# Side-chain swaps in a minibinder against the transcriptional regulator MraZ

Target, MraZ from Acetobacteraceae (possibly a single domain): MGHFIGTHQNKLDAKGRVSVPASFRSVLKKMSHAGEGALVAPVILRPSIKYPCIEGWTELGFEALSAPLANYDQFSAEHDDFVMALFGDATPMETDKEGRILLPADLITYAGLTDMVAFIGNDKFFQIWEPAAGVRRLAEARERVNAAKLTLRAGGAA

Starting binder, 66 residues: MSVEERLDALAARSLAEVPNPFNREKIRENLELLRRLVRPVEASGSPEAPERAEELLEVFATLLSG

Predicted starting complex, target first:
Amino acid sequence: MGHFIGTHQNKLDAKGRVSVPASFRSVLKKMSHAGEGALVAPVILRPSIKYPCIEGWTELGFEALSAPLANYDQFSAEHDDFVMALFGDATPMETDKEGRILLPADLITYAGLTDMVAFIGNDKFFQIWEPAAGVRRLAEARERVNAAKLTLRAGGAA
Amino acid sequence: MSVEERLDALAARSLAEVPNPFNREKIRENLELLRRLVRPVEASGSPEAPERAEELLEVFATLLSG
Repeated sequence: MGHFIGTHQNKLDAKGRVSVPASFRSVLKKMSHAGEGALVAPVILRPSIKYPCIEGWTELGFEALSAPLANYDQFSAEHDDFVMALFGDATPMETDKEGRILLPADLITYAGLTDMVAFIGNDKFFQIWEPAAGVRRLAEARERVNAAKLTLRAGGAA
Repeated sequence: MSVEERLDALAARSLAEVPNPFNREKIRENLELLRRLVRPVEASGSPEAPERAEELLEVFATLLSG
């Protein structure tokens, strides 16, 4: 499975377009039904439930995320509600030939984006952040990892 | 611990990390939707129920990753 790695900053233009980093486009194409030969890279954008950022998923990665739901009673109200919540705010799209995507206005507002974005790799998917917020999230994540290591060592010593 | 209880614990951990009220509400909404899917699966007693419930826990954990 392809991996989204690194942090990249790009401009968000007045029309809502942003260039997807070349390494991320390579992963998007590799992990798609069309494959690496495609001129454009399919991507599925959705709002993160946990953070004020946009998630970008490969076609195959999003199918894998949703696959467990196919094992449920497809006629239940609970299944219908969860499918709507998961897919109803997800937007499939493609990069253009120049490698740009058009961010939906509601996602721009959700993530608080203005003139710059940060693309942050998260292994199986990437995130699009307001740059200062993205920097803060990375710092917080590093601090929590350090705290978890300290807690595990203390627990193990007991 | 039931999968439903583990969903609750995962949500509680994420809520402790997230101050934004919109994202906190989104976590609660998704938790409630998943609880409604897991609850009948665990109650069914079927041999497949533990694996199905674990799959839903993995979906939620993935939605809360990042």

In the starting model, the binder's three helices converged on the target loop I49–Y51, with further contacts to target Y110 and R144. Binder helices 2 and 3 also covered a largely hydrophobic surface formed by target L65, P68, Y72, F82 and L86, bordered by the acidic target residues E78 and D81.

All structures and binding outcomes here were predicted by computer, and none was measured. A script chose the swaps, and each design was built on and compared with the best one so far, called the working design.

## Design 1: L63A

Binder L63, in helix 3, rested against target I49 and L86. The L63A variant was predicted to associate far less readily than the starting binder, which remained the working design. The model could not place the variant reliably, so no new contacts could be read. Alanine probably left a gap where leucine had bridged two hydrophobic target residues.

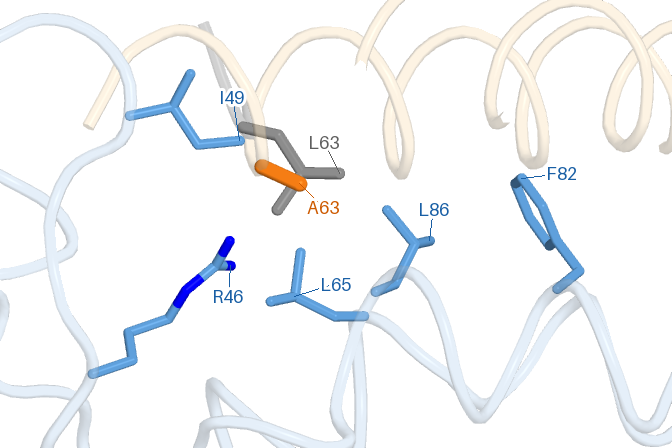
L63A near target I49, L65, F82 and L86, with the old side chain gray, the new one orange and target residues blue. These views use one predicted model apiece and draw its polar contacts as dashes; a bond that most other predictions lack is treated as absent in the text.

## Design 2: V59M

Binder V59, in helix 3, touched target P68 and F82. With V59M, predicted binding improved, and the swap was carried forward. Methionine kept both contacts and added target L69. Its longer, flexible side chain probably fitted this hydrophobic surface more fully than valine did.

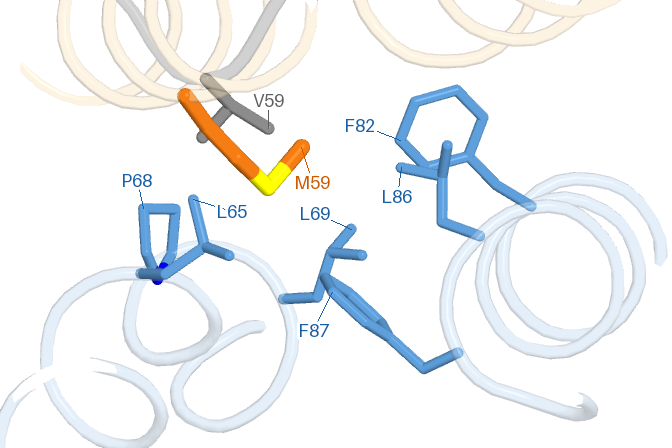
V59M among target L65, P68, L69, F82, L86 and F87.

## Design 3: N23H and E55Q

Binder N23, in helix 2, lay against target K50 and Y51 and hydrogen-bonded to target Y110 and the I49 backbone. Binder E55, in helix 3, touched target P68. With N23H and E55Q, computed binding came out stronger than for the working design, and both were kept.

Histidine added target P52 and moved the backbone bond to target Y51, while glutamine stayed on target P68. The ring may have fitted the loop better, or removing a negative charge may have helped, but neither swap was tested alone.

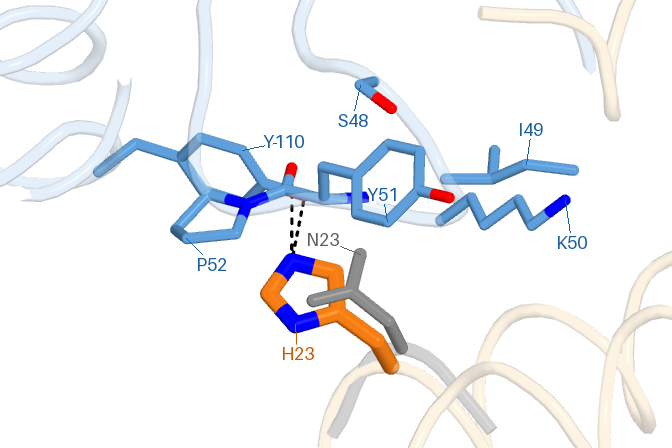
N23H beside target S48–P52 and Y110.

## Design 4: L37E and R52V

Binder L37, in helix 2, contacted target L69, Y72 and F82, and binder R52, in helix 3, hydrogen-bonded to the backbone of target N71. The variant with L37E and R52V was predicted to associate about as readily as the working design and was not adopted.

Glutamate hydrogen-bonded to target Y72 and S76 but lost target L69 and sat near the like charge of target E78. Valine met target F75. Gains and costs may have cancelled.

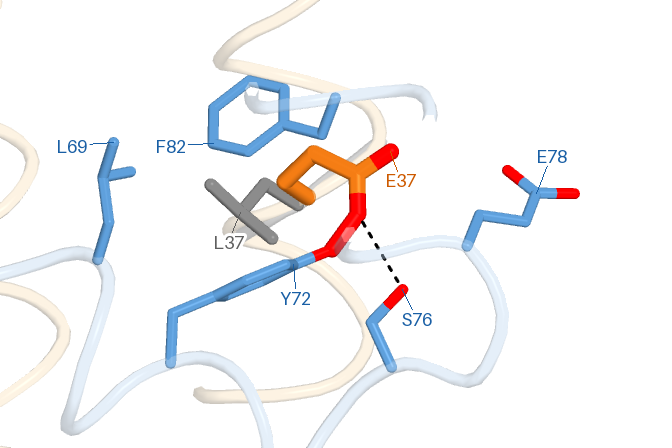
L37E with target L69, Y72, S76, E78 and F82.

## Design 5: I27M

Binder I27, in helix 2, only grazed target I49 and K50. With I27M, modelled binding weakened sharply, and isoleucine was retained. Methionine settled against target K50, while binder K26 lost target I49 and binder T62 lost target W57. The branched isoleucine may have helped seat the binder in a way its light contacts did not reveal.

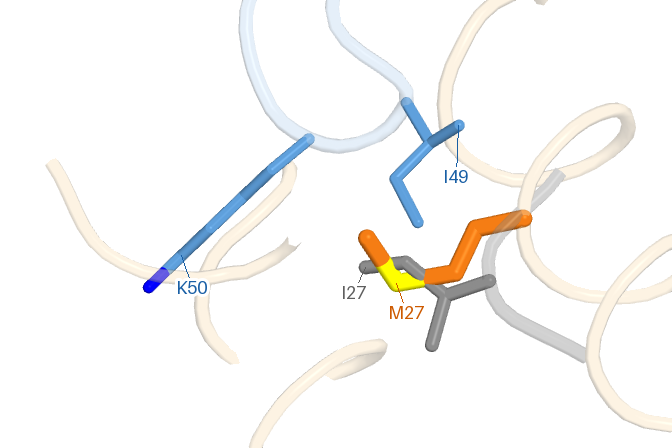
I27M next to target I49 and K50.

## Design 6: L56T and M59F

In helix 3, binder L56 brushed target P68 and L69, and binder M59 lay against both and target F87. With L56T and M59F, predicted binding came out far weaker than for the working design, and both were dropped.

Threonine hydrogen-bonded to target Y72, and phenylalanine shifted to target L65, F82 and L86. The rigid ring may have fitted poorly, or threonine may have destabilized the helix.

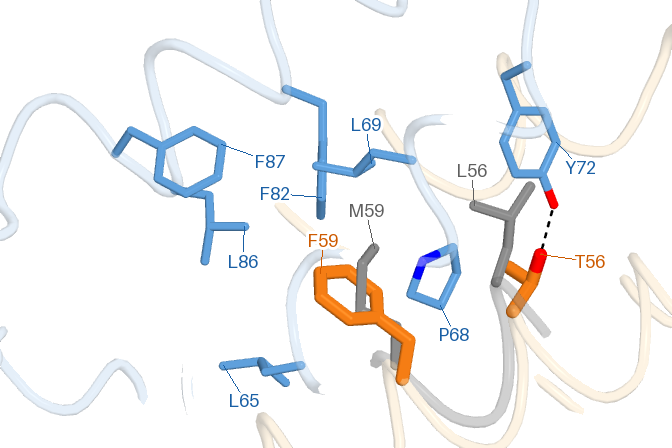
M59F and L56T among target L65, P68, L69, Y72, F82, L86 and F87.

## Design 7: R52V

Binder R52 still hydrogen-bonded to the backbone of target N71. The R52V variant was predicted to associate more readily than the working design and replaced it.

Valine only skimmed target N71, so its own contacts did not explain the gain, although binder R36 formed a salt bridge with target E78. Comparison with design 4 suggested that L37E had offset the benefit there.

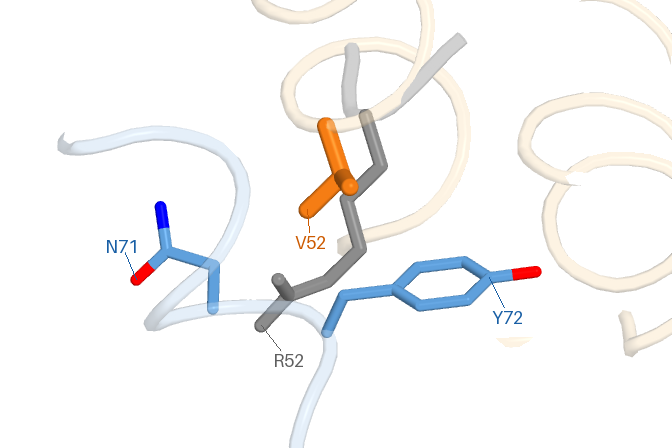
R52V beside target N71 and Y72.

## Design 8: L34F

Binder L34, in helix 2, touched target L86. With L34F, predicted binding held roughly steady, and leucine stayed. Phenylalanine met the same residue, while binder L56 lost target P68 and binder L63 lost target F87. The larger side chain appeared to be tolerated without adding useful packing.

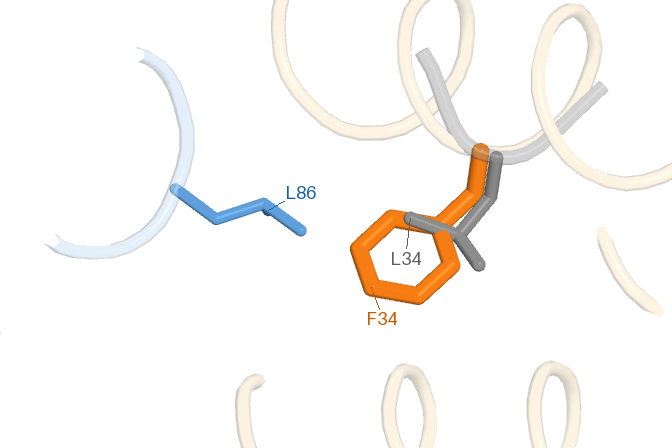
L34F next to target L86.

## Design 9: P19D, L37E and P40R

Binder P19, in a loop, had no consistent target contact. In helix 2, binder L37 lay against target L69, Y72 and F82, and binder P40 grazed target Y72. With P19D, L37E and P40R, computed binding came out stronger than for the working design, and all three were carried forward.

Aspartate found no steady partner, and glutamate hydrogen-bonded to target Y72 while keeping target F82. Arginine hydrogen-bonded to target S76 and reached target E78 and H79. Its positive charge may have made glutamate easier to accommodate at this acidic edge, and removing proline may have steadied the helix. No single swap could be credited.

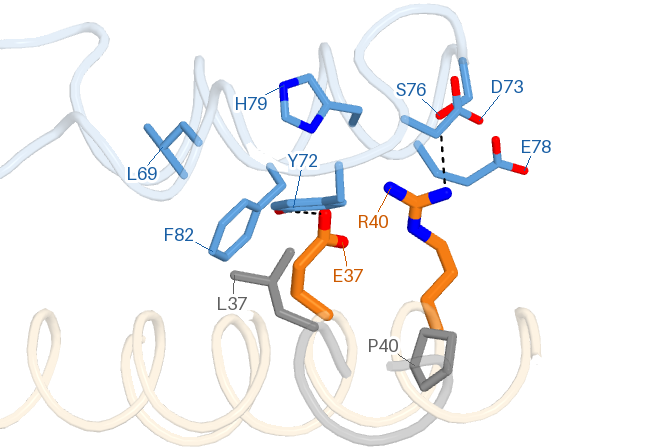
L37E and P40R with target Y72, S76, E78, H79 and F82.

## Design 10: I27H and V41I

In helix 2, binder I27 touched target K50 and binder V41 touched target Y72. The variant with I27H and V41I was predicted to associate far less readily than the working design and was set aside.

Histidine moved to target I49, isoleucine kept target Y72, and binder S14 and H23 both lost target K50. Given design 5, position 27 was the likelier cause, though V41I could not be excluded.

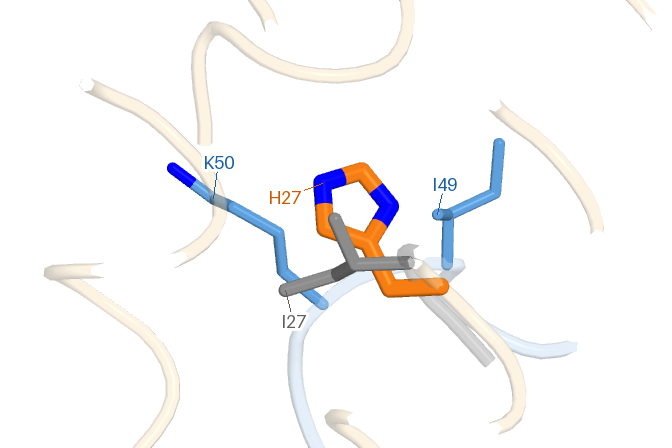
I27H beside target I49 and K50.

## Design 11: E17Q, F22S and Q55E

Binder E17, in helix 1, formed a salt bridge with target K50 and touched target R144. Binder F22, in helix 2, met target Y110, and binder Q55 contacted target P68 and N71. With E17Q, F22S and Q55E, modelled binding weakened, and none was kept.

Glutamine hydrogen-bonded to target K50 in place of the salt bridge, serine lost target Y110, and glutamate kept both partners. The lost charge pair or aromatic contact plausibly accounted for the decline.

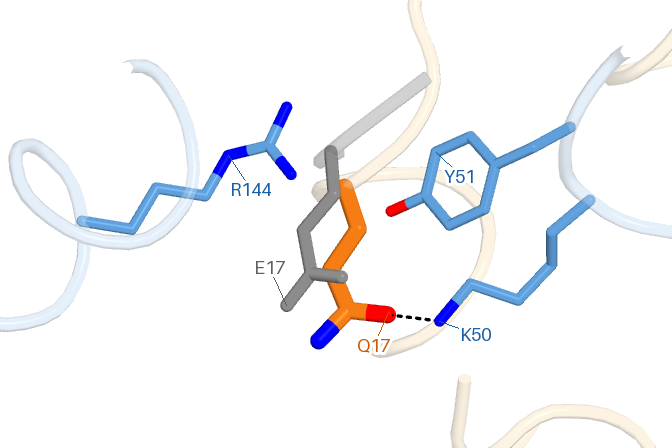
E17Q with target K50, Y51 and R144.

## Design 12: H23L, R40L and L56D

Binder H23 hydrogen-bonded to target Y110 and the Y51 backbone, and binder R40 engaged target S76, E78 and H79. Binder L56 lightly touched target P68, L69, Y72 and F82. With H23L, R40L and L56D, predicted binding came out far weaker than for the working design, and all were rejected.

Binder L23 covered target K50–P52 without the hydrogen bonds, binder L40 had no steady partner, and binder D56 grazed target F82. Binder E37 and V41 also lost target Y72. Missing polar contacts and a charge beside a hydrophobic surface could both have contributed.

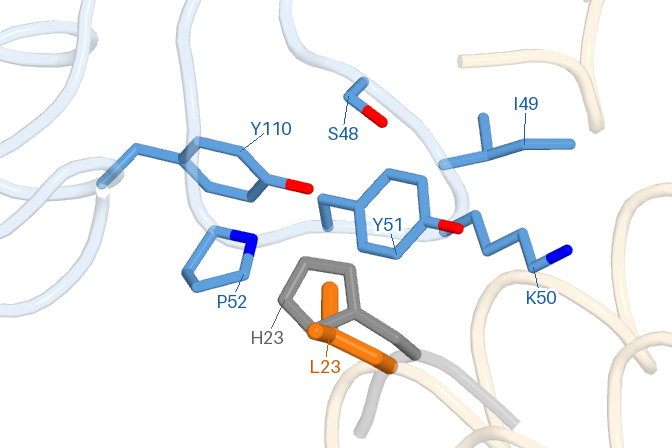
H23L beside target S48–P52 and Y110.

## Design 13: N30L, E37Q and S65N

Binder N30, in helix 2, touched target I49, and binder E37 engaged target Y72 and F82. Binder S65, in the C-terminal tail, brushed target E55, N122 and F125. The variant with N30L, E37Q and S65N was predicted to associate less readily than the working design and was discarded.

Leucine stayed on target I49 and asparagine rested on target F125. Glutamine kept target F82 but lost target Y72, a possible cause that was not isolated.

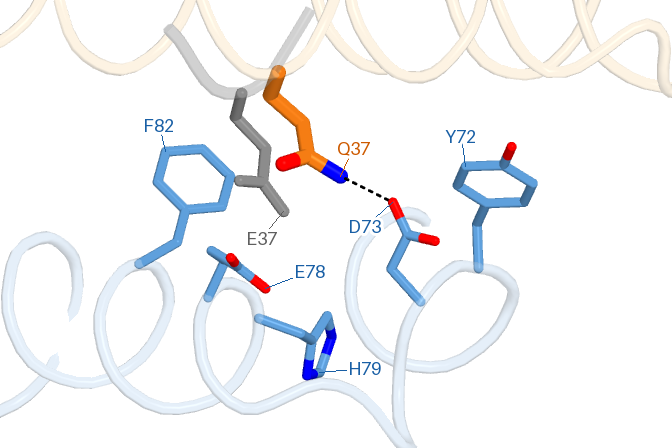
E37Q among target Y72, D73, E78, H79 and F82.

## Design 14: E17K

Binder E17 paired with target K50 and lay against target R144. With E17K, predicted binding weakened, and glutamate was retained. Lysine made only a backbone hydrogen bond to target R144, and binder S14 lost target K50. Together with design 11, this suggested that the two basic target residues favored an acidic neighbor.

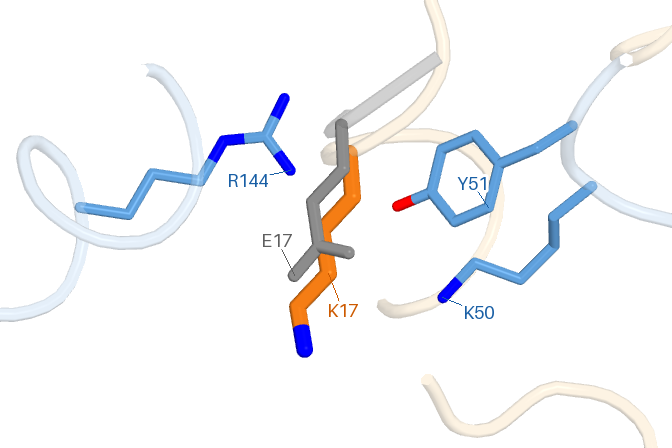
E17K near target K50, Y51 and R144.

## Design 15: L64A

Binder L64, at the end of helix 3, touched target I49 and bonded through its backbone to target K50. With L64A, computed binding came out far weaker than for the working design, and leucine stayed. Alanine preserved the backbone bond but lost target I49, pointing to hydrophobic packing as leucine's likely contribution.

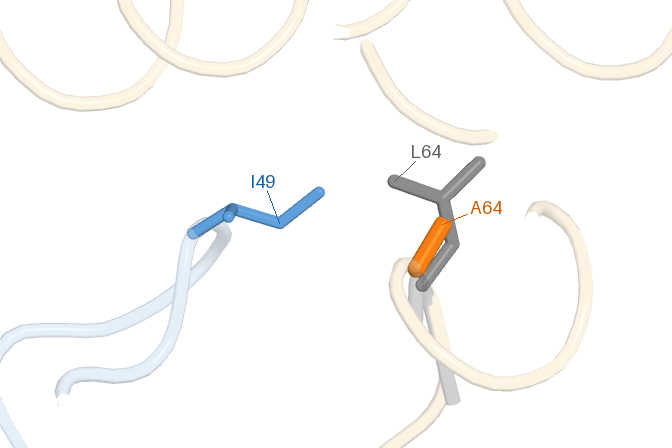
L64A next to target I49.

## Design 16: L56H and M59Y

Binder L56 skimmed target P68, L69, Y72 and F82, while binder M59 sat among target L69, F82, L86 and F87. The variant with L56H and M59Y was predicted to associate less readily than the working design and was not adopted.

Histidine met target L69 and F82. Tyrosine hydrogen-bonded to target R46 and exchanged target F82 for L65, while binder E37 lost target Y72. The two rings may have crowded this surface, though their effects could not be separated.

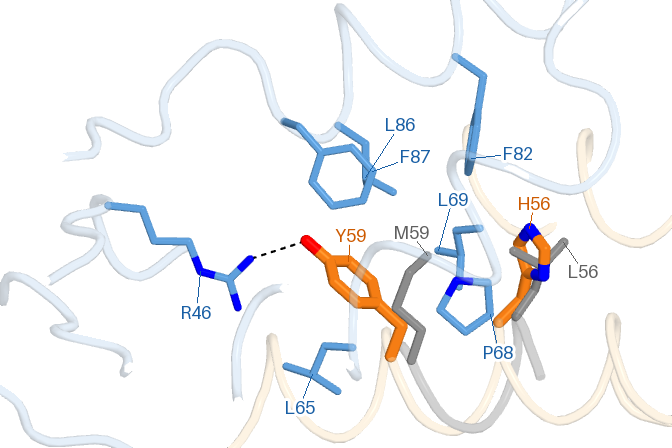
M59Y and L56H with target R46, L65, L69, F82, L86 and F87.

## Design 17: I27A

Binder I27 rested on target K50. With I27A, modelled binding weakened, and the swap was dropped. Alanine only grazed target I49, while binder S14 lost target K50 and binder F22 lost target Y110. As with methionine and histidine, neighboring contacts suffered, suggesting that isoleucine's shape helped organize this region.

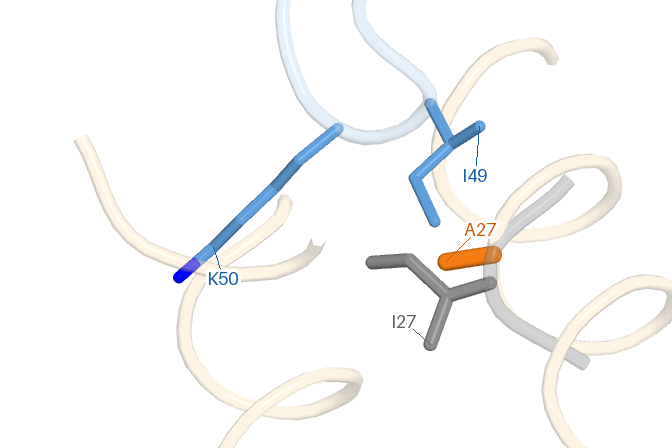
I27A beside target I49 and K50.

## Final design

Design 9 was the best overall, carrying P19D, N23H, L37E, P40R, R52V, E55Q and V59M. It was predicted to bind far better than the starting binder, and its interface was modelled with confidence.

Final binder: MSVEERLDALAARSLAEVDNPFHREKIRENLELLRREVRRVEASGSPEAPEVAEQLLEMFATLLSG

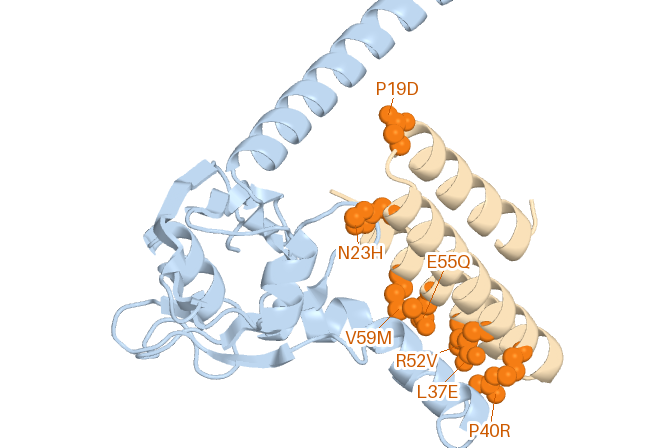
The final complex, with the target pale blue, the binder pale orange and side chains that differ from the start as orange spheres.

## What the predictions favored against MraZ

Around target I49 and K50, the predictions favored leucine at binder position 64, isoleucine at 27 and glutamate at 17, each supported by single swaps. Binder H23, which hydrogen-bonded to target Y51 and Y110, and the aromatic binder F22 were supported only by combined swaps.

On the hydrophobic surface around target L69, F82, L86 and F87, they favored leucine at binder position 63 and flexible methionine at 59, while extra bulk at 34 added nothing. Near target N71, valine was preferred to arginine at binder position 52. Binder Q55, E37 and R40 supplied hydrogen bonds to target N71, Y72 and S76, respectively, but entered alongside other swaps, and E37 appeared costly without P19D and P40R.

The clearest changes to avoid in the binder were alanine at 63 or 64, replacement of I27, and a positive charge at 17. Polar residues at 56 and aromatic rings at 59 also accompanied weaker predicted binding, although neither was tested alone.